Biochemist: The target is a bacterial ribonuclease P protein component: MKSIYRLKKNYQYNYVYKHSQSVADNYFVLLYTKSNVKQTKFGFSVSKKFGHAVQRNRIRRQMKAAVSGLIDEVKCGYNAIFIPRKSEPYDYATIVDSFRKLLARAEMLQ

The starting nanobody, numbered sequentially, is: DVQLVESGGGLVQPGGSLRLSCAASESISRDYPMAWYRQGPGEQRELVAVITARGNTNYADSVKGRFTISRDNAKNMVYLLMSNLRPEDTAVYYCNRIGDEPWGQGTQVTVSS

Backbone model:
């Protein structure tokens, strides 16, 4: 995922945590808020209790890939964080379908 | 040292109710989404309820309509009201903010006839 679409710093995550609304399904929680930046940015919060490091890195890579595949459908001007709800493995199609549905519920799709 | 403490667990019959409490320091709870997790015997930890800093709530399907998360930011408290409890709700319940470590000791809920 290109770095222009990523939340990178702790203060960016904390801003979303403080100001966000949420939507969720059985797989993910999406936290989102309007931002003063032009380009929408995404973060990913994976708890250390989600699984071992390999499992956490796999879900992070899958989430980044899912956002990259959807980014052209997303409105500008948001900061958002995706959070997986369970530590079990997800197939990639499930992740993409969940992300699209949650972004639609958040009114973040063009 | 210990920045949050879960309480209110116990033994309850199926169909019963319990209210769990989470006492957290201001540095943990204010301005953050808070969550309740649970871990049943031999199971992985599961996120069951979330409340955002602004009060929006979301639940796992397994607890929707039976559990209610709430917060009192003035007292740095988070609550989980559990109704119509089932044996499968038996678990250690943990409170924490989203993305935070460490975890508290949890509070045991046992639903048994």
């Amino acid at each position: 995922m290109k770095s222009i679409y990523r939340l990178k710093k702790n203060y960016q995550y904390n801003y979303v945590y403080k100001h966000s609304q949420s939507v969720a399904d059985n797989y993910f929680v999406l936290l989102y808020t309007k931002s003063n930046v032009k380009q929408t940015k995404f973060g990913f919060s994976v708890s250390k209790k989600f699984g071992h490091a390999v499992q956490r890195n796999r879900i992070r890579r899958q989430m980044k890939a899912a956002v990259s595949g959807l980014i052209d459908e997303v409105k500008c001007g948001y900061n958002a964080i995706f959070i997986p709800r369970k530590s079990e493995p997800y197939d990639y199609a499930t992740i993409v379908d969940s992300f699209r549905k949650l972004l639609a519920r958040a009114e973040m799709l063009q | 040292d210990v920045q949050l403490v879960e309480s209110g667990g116990g033994l309850v019959q199926p169909g019963g109710s319990l209210r769990l409490s989470c006492a957290a320091s201001e540095s943990i709870s204010r301005d953050y989404p808070m969550a309740w997790y649970r871990q049943g015997p031999g199971e992985q930890r599961e996120l069951v309820a979330v409340i955002t800093a602004r009060g929006n709530t979301n639940y796992a399907d397994s607890v929707k309509g039976r559990f209610t998360i709430s917060r009192d930011n003035a007292k740095n408290m988070v609550y989980l009201l559990m109704s119509n409890l089932r044996p499968e709700d038996t678990a250690v319940y943990y409170c924490n903010r989203i993305g935070d470590e460490p975890w508290g000791q949890g509070t045991q809920v046992t639903v048994s006839s």

Structural biologist: Every structure and outcome here is a computed prediction, with no experimental confirmation.

Biochemist: The first trial is T52Q/G99D. Binder Thr52 in CDR2 grazes target Ser20, Ser22 and Leu31, while Gly99 in CDR3 grazes target Ser45. Is the pair harmful or helpful?

Structural biologist: Very harmful, apparently. The prediction finds no reliable binding arrangement. Either larger side chain might crowd the interface, but their effects cannot be separated. The starting design remains the reference, the best so far, on which each trial builds.

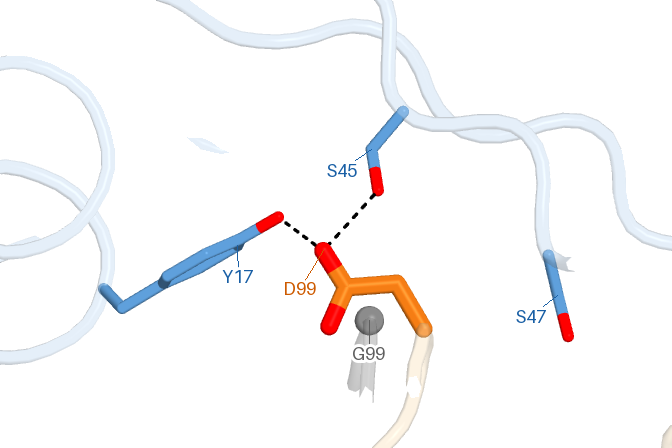
G99D near target Tyr17, Ser45 and Ser47, with the old side chain gray, the new one orange and target residues blue. Dashes in these pictures mark polar contacts in a single prediction; the discussion ignores those that don't recur across predictions.

Biochemist: Next is Y32F/N58I. Binder Tyr32 in CDR1 hydrogen-bonds to target Asn14 and rests against it and Tyr17. Asn58 in CDR2 hydrogen-bonds to target Ser22 and contacts Ala24. Does the pair improve complementarity?

Structural biologist: No, predicted binding worsens. The nanobody docks differently, with its Phe32 on target Ile83 and its Ile58 against target Asn14, Tyr17 and Lys18. Both substitutions remove hydrogen-bonding groups that may help set the original orientation.

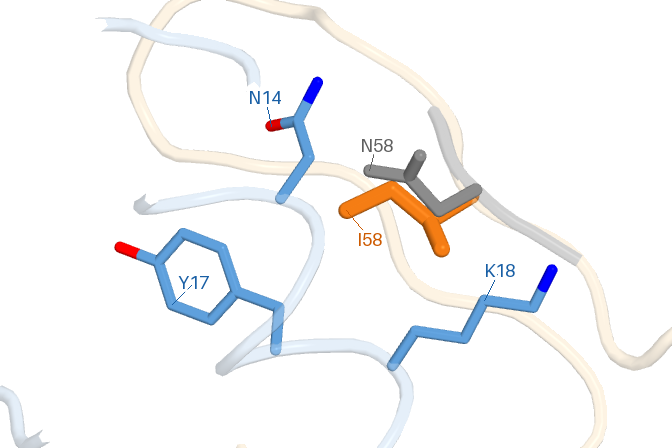
N58I near target Asn14, Tyr17 and Lys18, with the old binder superimposed on the new pose.

Biochemist: Take N58I alone, at that same site facing target Ser22 and Ala24. Is it positive, negative or null for affinity?

Structural biologist: Strongly negative, by prediction, and no convincing complex emerges. Isoleucine's branched hydrocarbon cannot replace the amide's hydrogen bond, which probably matters. The contacts leave unclear why adding Y32F softens the loss.

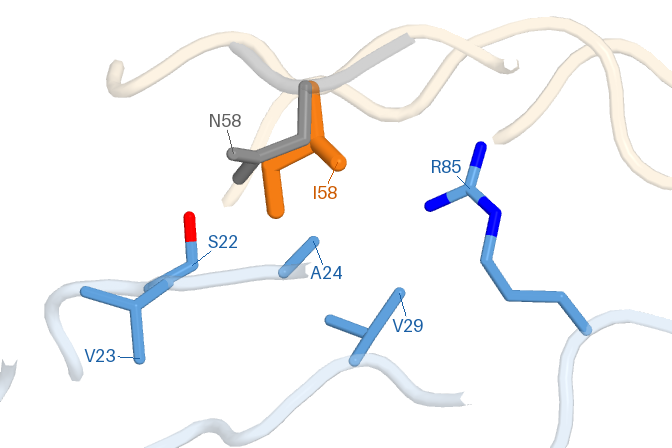
N58I superimposed on the earlier pose, near target Ser22, Ala24 and Arg85.

Biochemist: Binder Asn56 in CDR2 brushes target Gln21 and Ser22. Is N56S predicted to strengthen or weaken binding?

Structural biologist: Predicted to strengthen it, so this becomes the reference. The smaller serine keeps only a faint contact with target Ser22, which does not explain the gain.

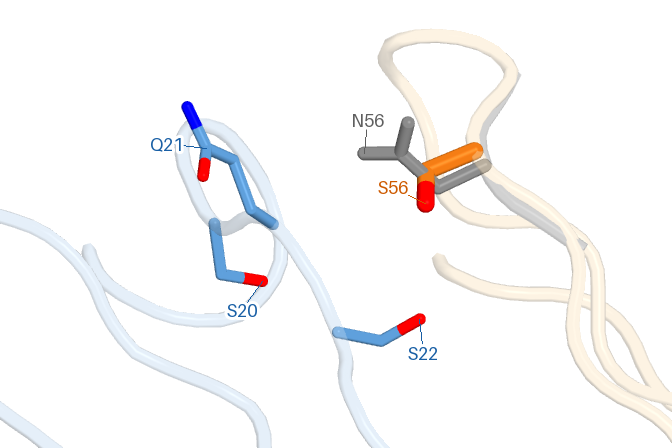
N56S beside target Ser20, Gln21 and Ser22.

Biochemist: Binder Pro33 in CDR1 lies against target Tyr17, and the new Ser56 skims target Ser22. Will the target be bound less tightly after P33M/S56Q?

Structural biologist: Yes, far less tightly in the prediction, with no dependable pose. Proline's rigid ring may hold CDR1 in shape, though the longer glutamine could also be responsible.

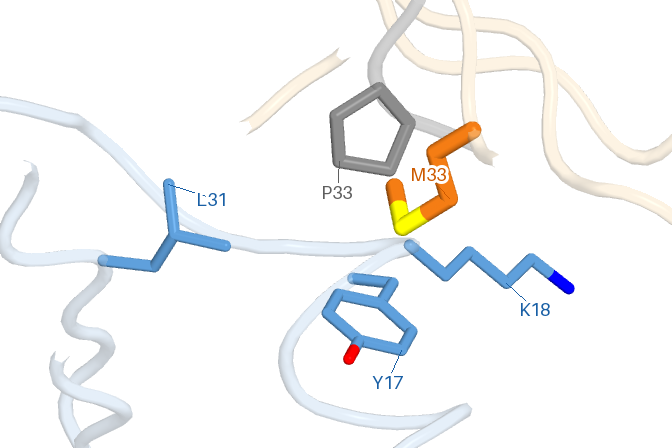
P33M near target Tyr17, Lys18 and Leu31.

Biochemist: V50L/S56N changes two CDR2 residues: Val50, just reaching target Val29, and Ser56, just reaching target Ser22. Harmful or helpful?

Structural biologist: Very helpful, the prediction suggests, and this is the new reference. Binder Leu50 lightly contacts target Ser22, Val29 and Leu31, and binder Asn56 rests on target Gln21. Framework Gln44 trades a hydrogen bond to target Ser87 for contact with Glu88. Since position 56 reverts, only V50L distinguishes this design from the start, so leucine earns the credit. It probably fills the hydrophobic space over the target's strands better.

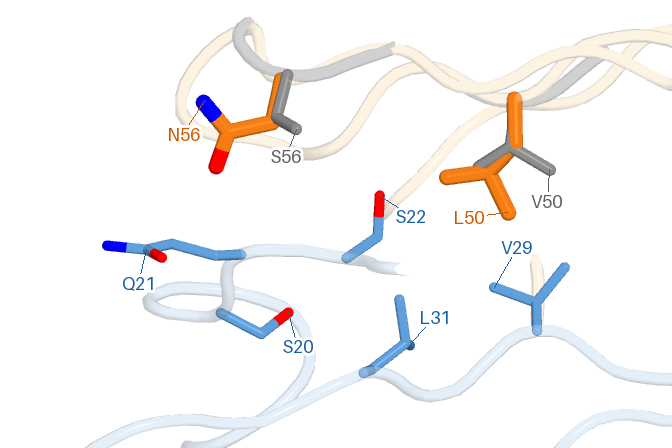
V50L/S56N with target Gln21, Ser22, Val29 and Leu31.

Biochemist: Binder Arg54 in CDR2 leans on target His19, while binder Asn58 now hydrogen-bonds to both target Ser22 and Arg85. Does R54Y/N58R improve the fit?

Structural biologist: No, modelled binding worsens greatly, and the nanobody has no credible placement. A long, positive side chain beside target Arg85 is a plausible cause, although the tyrosine may contribute.

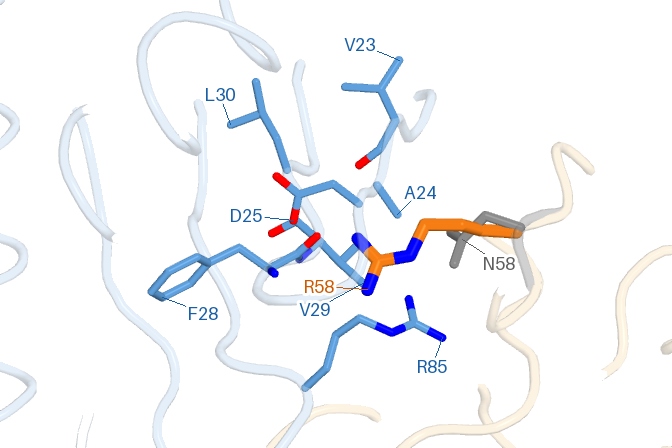
N58R superimposed on the earlier pose, near target Ala24, Val29 and Arg85.

Biochemist: Binder Asp31 in CDR1 and Ala53 in CDR2 both contact target Lys18, the former also through a backbone hydrogen bond. How do you rate D31E/A53Y for affinity?

Structural biologist: Negative, as computed. Binder Glu31 forms a salt bridge with target Lys18, but binder Tyr53 finds no lasting partner. The ring may be too large for alanine's spot, and a new salt bridge evidently guarantees no overall gain.

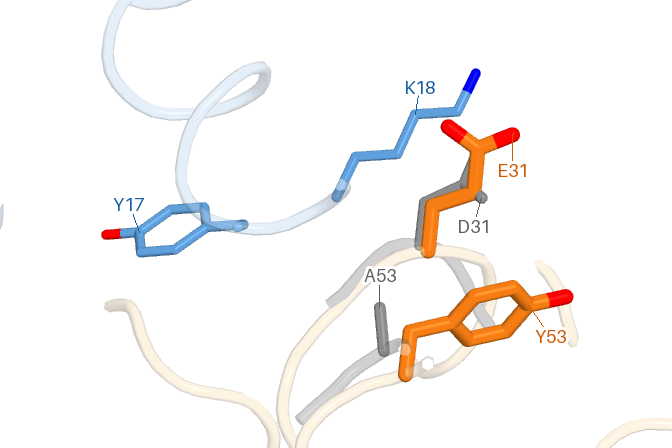
D31E/A53Y beside target Tyr17 and Lys18.

Biochemist: R54Q/N58L replaces binder Arg54, on target His19, and binder Asn58, bonded to target Ser22 and Arg85. Should it strengthen or weaken binding?

Structural biologist: It is predicted to weaken it sharply. Binder Gln54 only grazes target Lys18 and His19. Binder Leu58 lies along target Ser22, Val23 and Ala24 without the hydrogen bonds. As with N58I, nonpolar contact seems a poor replacement for the amide, though position 54 may share the blame.

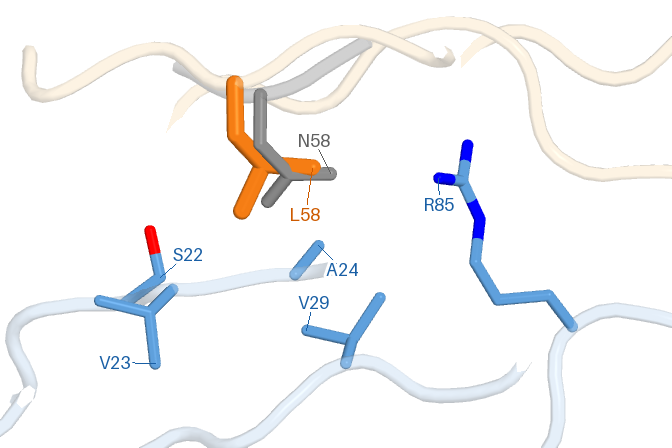
N58L near target Ser22, Val23, Ala24 and Arg85.

Biochemist: Binder Pro33 sits against target Tyr17, and binder Thr52 now against target Gln21. Will the target be held less tightly after P33K/T52I?

Structural biologist: Yes, much weaker binding is expected, with no trustworthy pose. Losing proline again coincides with a large drop, suggesting its shape matters, but neither trial changes it alone.

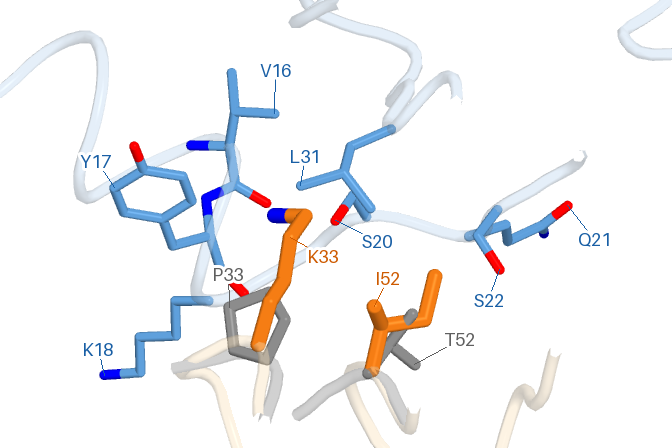
P33K/T52I superimposed on the earlier pose, near target Tyr17, Lys18 and Gln21.

Biochemist: Binder Asp31 contacts target Lys18, and Ile98 in CDR3 nestles against target Tyr17 and Ile83. Is D31N/I98Y harmful or helpful?

Structural biologist: Severely harmful, apparently, as the predicted complex is too uncertain to read. Asparagine is about aspartate's size, so I suspect tyrosine overfills the hydrophobic site, though the pair cannot establish that.

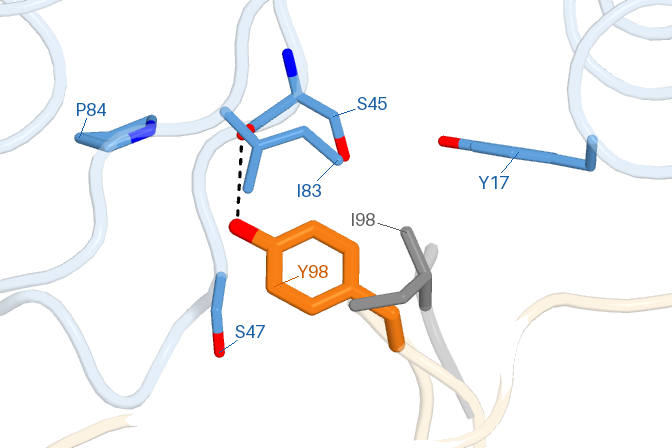
I98Y near target Tyr17, Ser45 and Ile83.

Biochemist: Binder Tyr32 bonds to target Asn14 and contacts Tyr17, while binder Leu50 skims target Ser22, Val29 and Leu31. Does Y32N/L50D improve complementarity?

Structural biologist: No, predicted binding is far worse. Binder Asn32 hardly reaches target Tyr17. Binder Asp50 gains a salt bridge to target Arg85, but binder Asn58 loses its bond to that arginine, and CDR3 loses contacts too. Placing a charge by hydrophobic residues and removing an aromatic ring could both be costly.

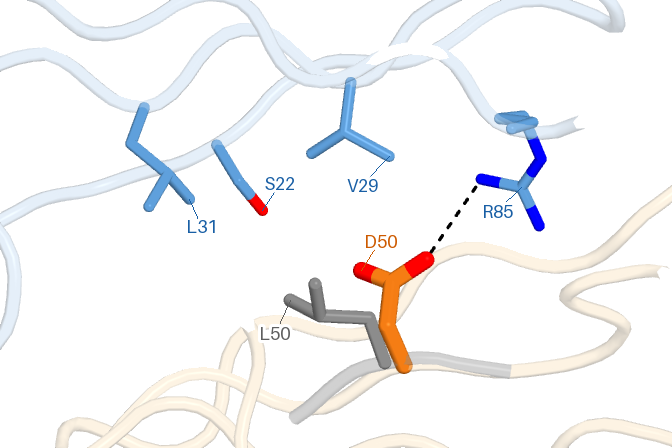
L50D with target Ser22, Val29, Leu31 and Arg85.

Biochemist: Binder Arg54 touches target His19, and Glu101 in CDR3 hydrogen-bonds to the backbone of target Lys48. Rate R54H/E101D as positive, negative or null.

Structural biologist: Null for predicted affinity, so the reference stays. Binder His54 still touches target His19 and bonds to the backbone of Lys18, while binder Asp101 makes a salt bridge with target Lys48. Each keeps its partner, so the exchanges may roughly balance.

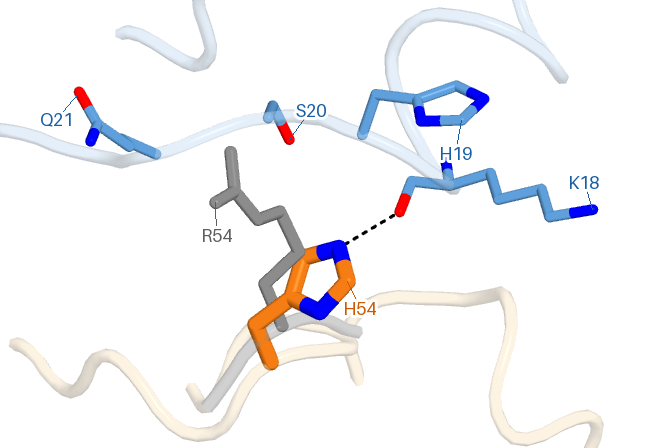
R54H near target Lys18 and His19.

Biochemist: Binder Ala53 rests on target Lys18, whereas Asp100 in CDR3 has no consistent target contact. Is A53V/D100G predicted to strengthen or weaken binding?

Structural biologist: Predicted to strengthen it, and both substitutions enter the reference. Binder Val53 still meets target Lys18, binder Gly100 has no regular partner, and binder Tyr32 loses its bond to target Asn14. The contacts offer no clear explanation. Valine might cover lysine's hydrocarbon stem better, or glycine might relax CDR3.

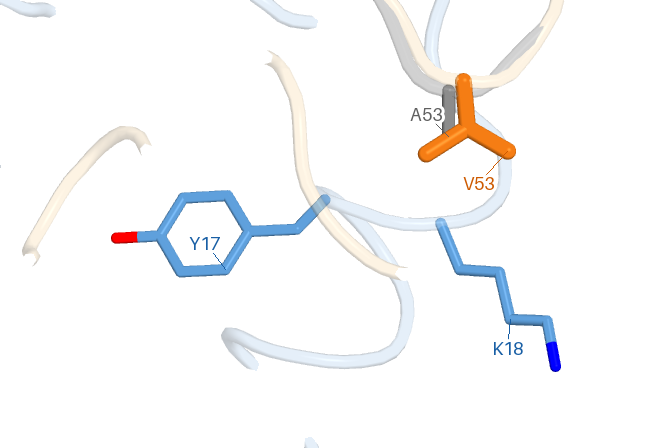
A53V beside target Tyr17 and Lys18.

Biochemist: Binder Tyr32 still lies on target Tyr17, and binder Leu50 near target Ser22, Val29 and Leu31. Will binding be looser after Y32W/L50F?

Structural biologist: Yes, far looser, as modelled. Binder Trp32 contacts target Asn14, Tyr17 and Lys18, and binder Phe50 presses on target Ser22 and Val29. However, binder Asp31 loses the salt bridge it now makes with target Lys18, and binder Asn58 its bond to target Ser22. The added bulk may push neighbouring polar groups apart.

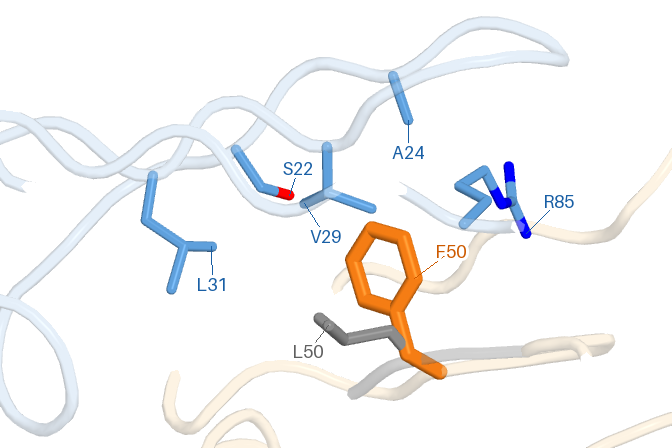
L50F near target Ser22, Val29 and Leu31.

Biochemist: D31K reverses the charge of binder Asp31, the salt-bridge partner of target Lys18. Is it harmful or helpful?

Structural biologist: Neither, apparently: predicted binding is about the same, and the reference stands. Binder Lys31 only brushes target Tyr17 and Lys18, while framework Tyr37 gains contact with the target's Phe50. The salt bridge may be worth little, or framework shifts may compensate.

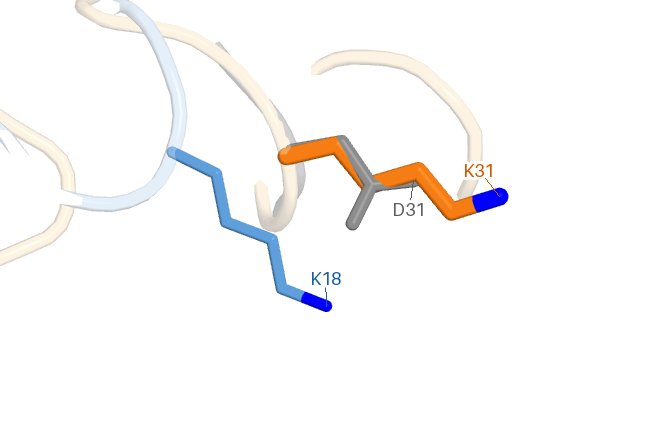
D31K beside target Lys18.

Biochemist: Binder Val53 contacts target Lys18, and Tyr59 in CDR2 grazes target Arg85. How does V53N/Y59E rate for affinity?

Structural biologist: Negative, the prediction says. Binder Asn53 adds a hydrogen bond to the backbone of target Lys18, but binder Glu59 forms no salt bridge with target Arg85, and framework Arg45 loses its backbone bonds to target Ser87. Both substitutions add polarity, perhaps without repaying the cost of shedding water.

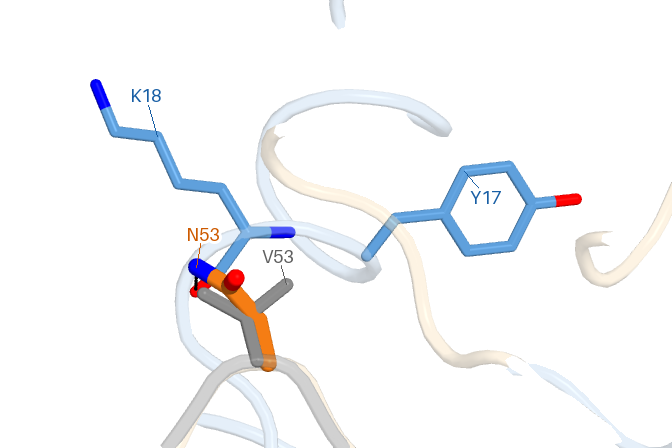
V53N near target Tyr17 and Lys18.

Biochemist: Binder Gly99 lightly touches target Tyr17 and Ser45. Does G99V improve complementarity?

Structural biologist: No, computed binding worsens. Binder Val99 makes no stable target contact, binder Glu101 no longer rests against target Lys48, and binder Arg45 loses its bonds to target Ser87. Glycine probably allows a loop shape that side chains disturb, which also fits the trial containing G99D.

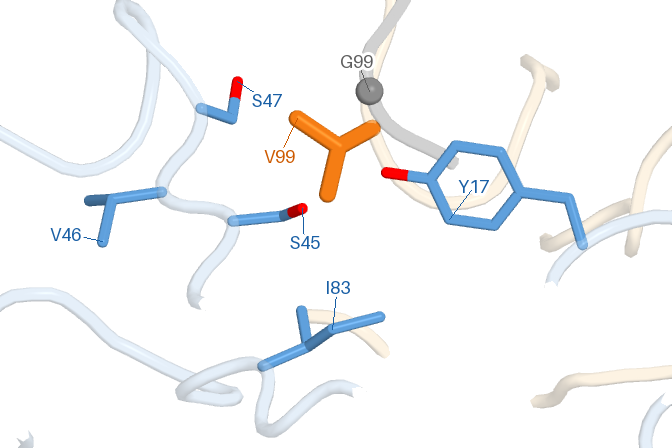
G99V near target Tyr17, Ser45 and Ile83.

Biochemist: Which design is best overall?

Structural biologist: The V50L/A53V/D100G variant, which has a confidently modelled interface and is predicted to bind far better than the start: DVQLVESGGGLVQPGGSLRLSCAASESISRDYPMAWYRQGPGEQRELVALITVRGNTNYADSVKGRFTISRDNAKNMVYLLMSNLRPEDTAVYYCNRIGGEPWGQGTQVTVSS

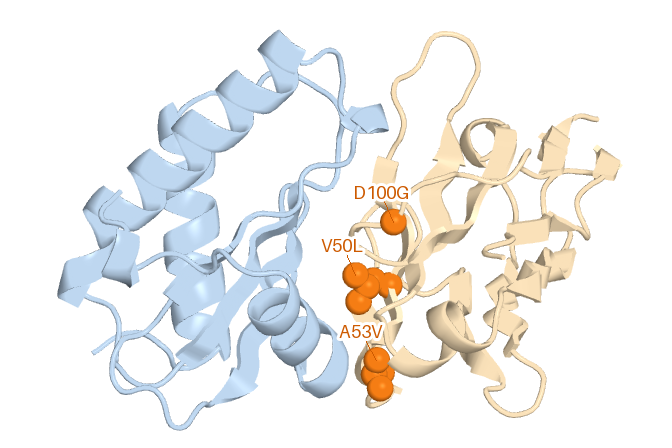
The final complex, with the target pale blue, the binder pale orange and side chains that differ from the start as orange spheres.

Biochemist: What does this target want from a binder?

Structural biologist: Over the target's strands, the predictions favor a medium-sized aliphatic residue and a compact amide. Binder Leu50 reaches toward target Val29 and Leu31, and binder Asn58 hydrogen-bonds to target Ser22 and Arg85. Those two and binder Gly99 have the most direct support.

At the target's helix, they favor surrounding Tyr17 with the binder's aromatic Tyr32, rigid Pro33 and aliphatic Ile98, and meeting target Lys18 with a small hydrophobic residue at binder position 53, although that evidence comes from paired substitutions. Binder positions 31, 54 and 101 seem more tolerant. The framework also takes part, with its residues 44 to 47 along the target's Arg85 to Ser87 loop, Asp61 on target Asn26 and Trp103 on target Lys49, but no trial varies these.

The predictions argue against replacing binder Asn58 or Gly99 and, less directly, against a charge at position 50 or aromatic bulk at 50, 53 or 98. They favor modest gains in hydrophobic fit that preserve the hydrogen bonds to target Ser22 and Arg85.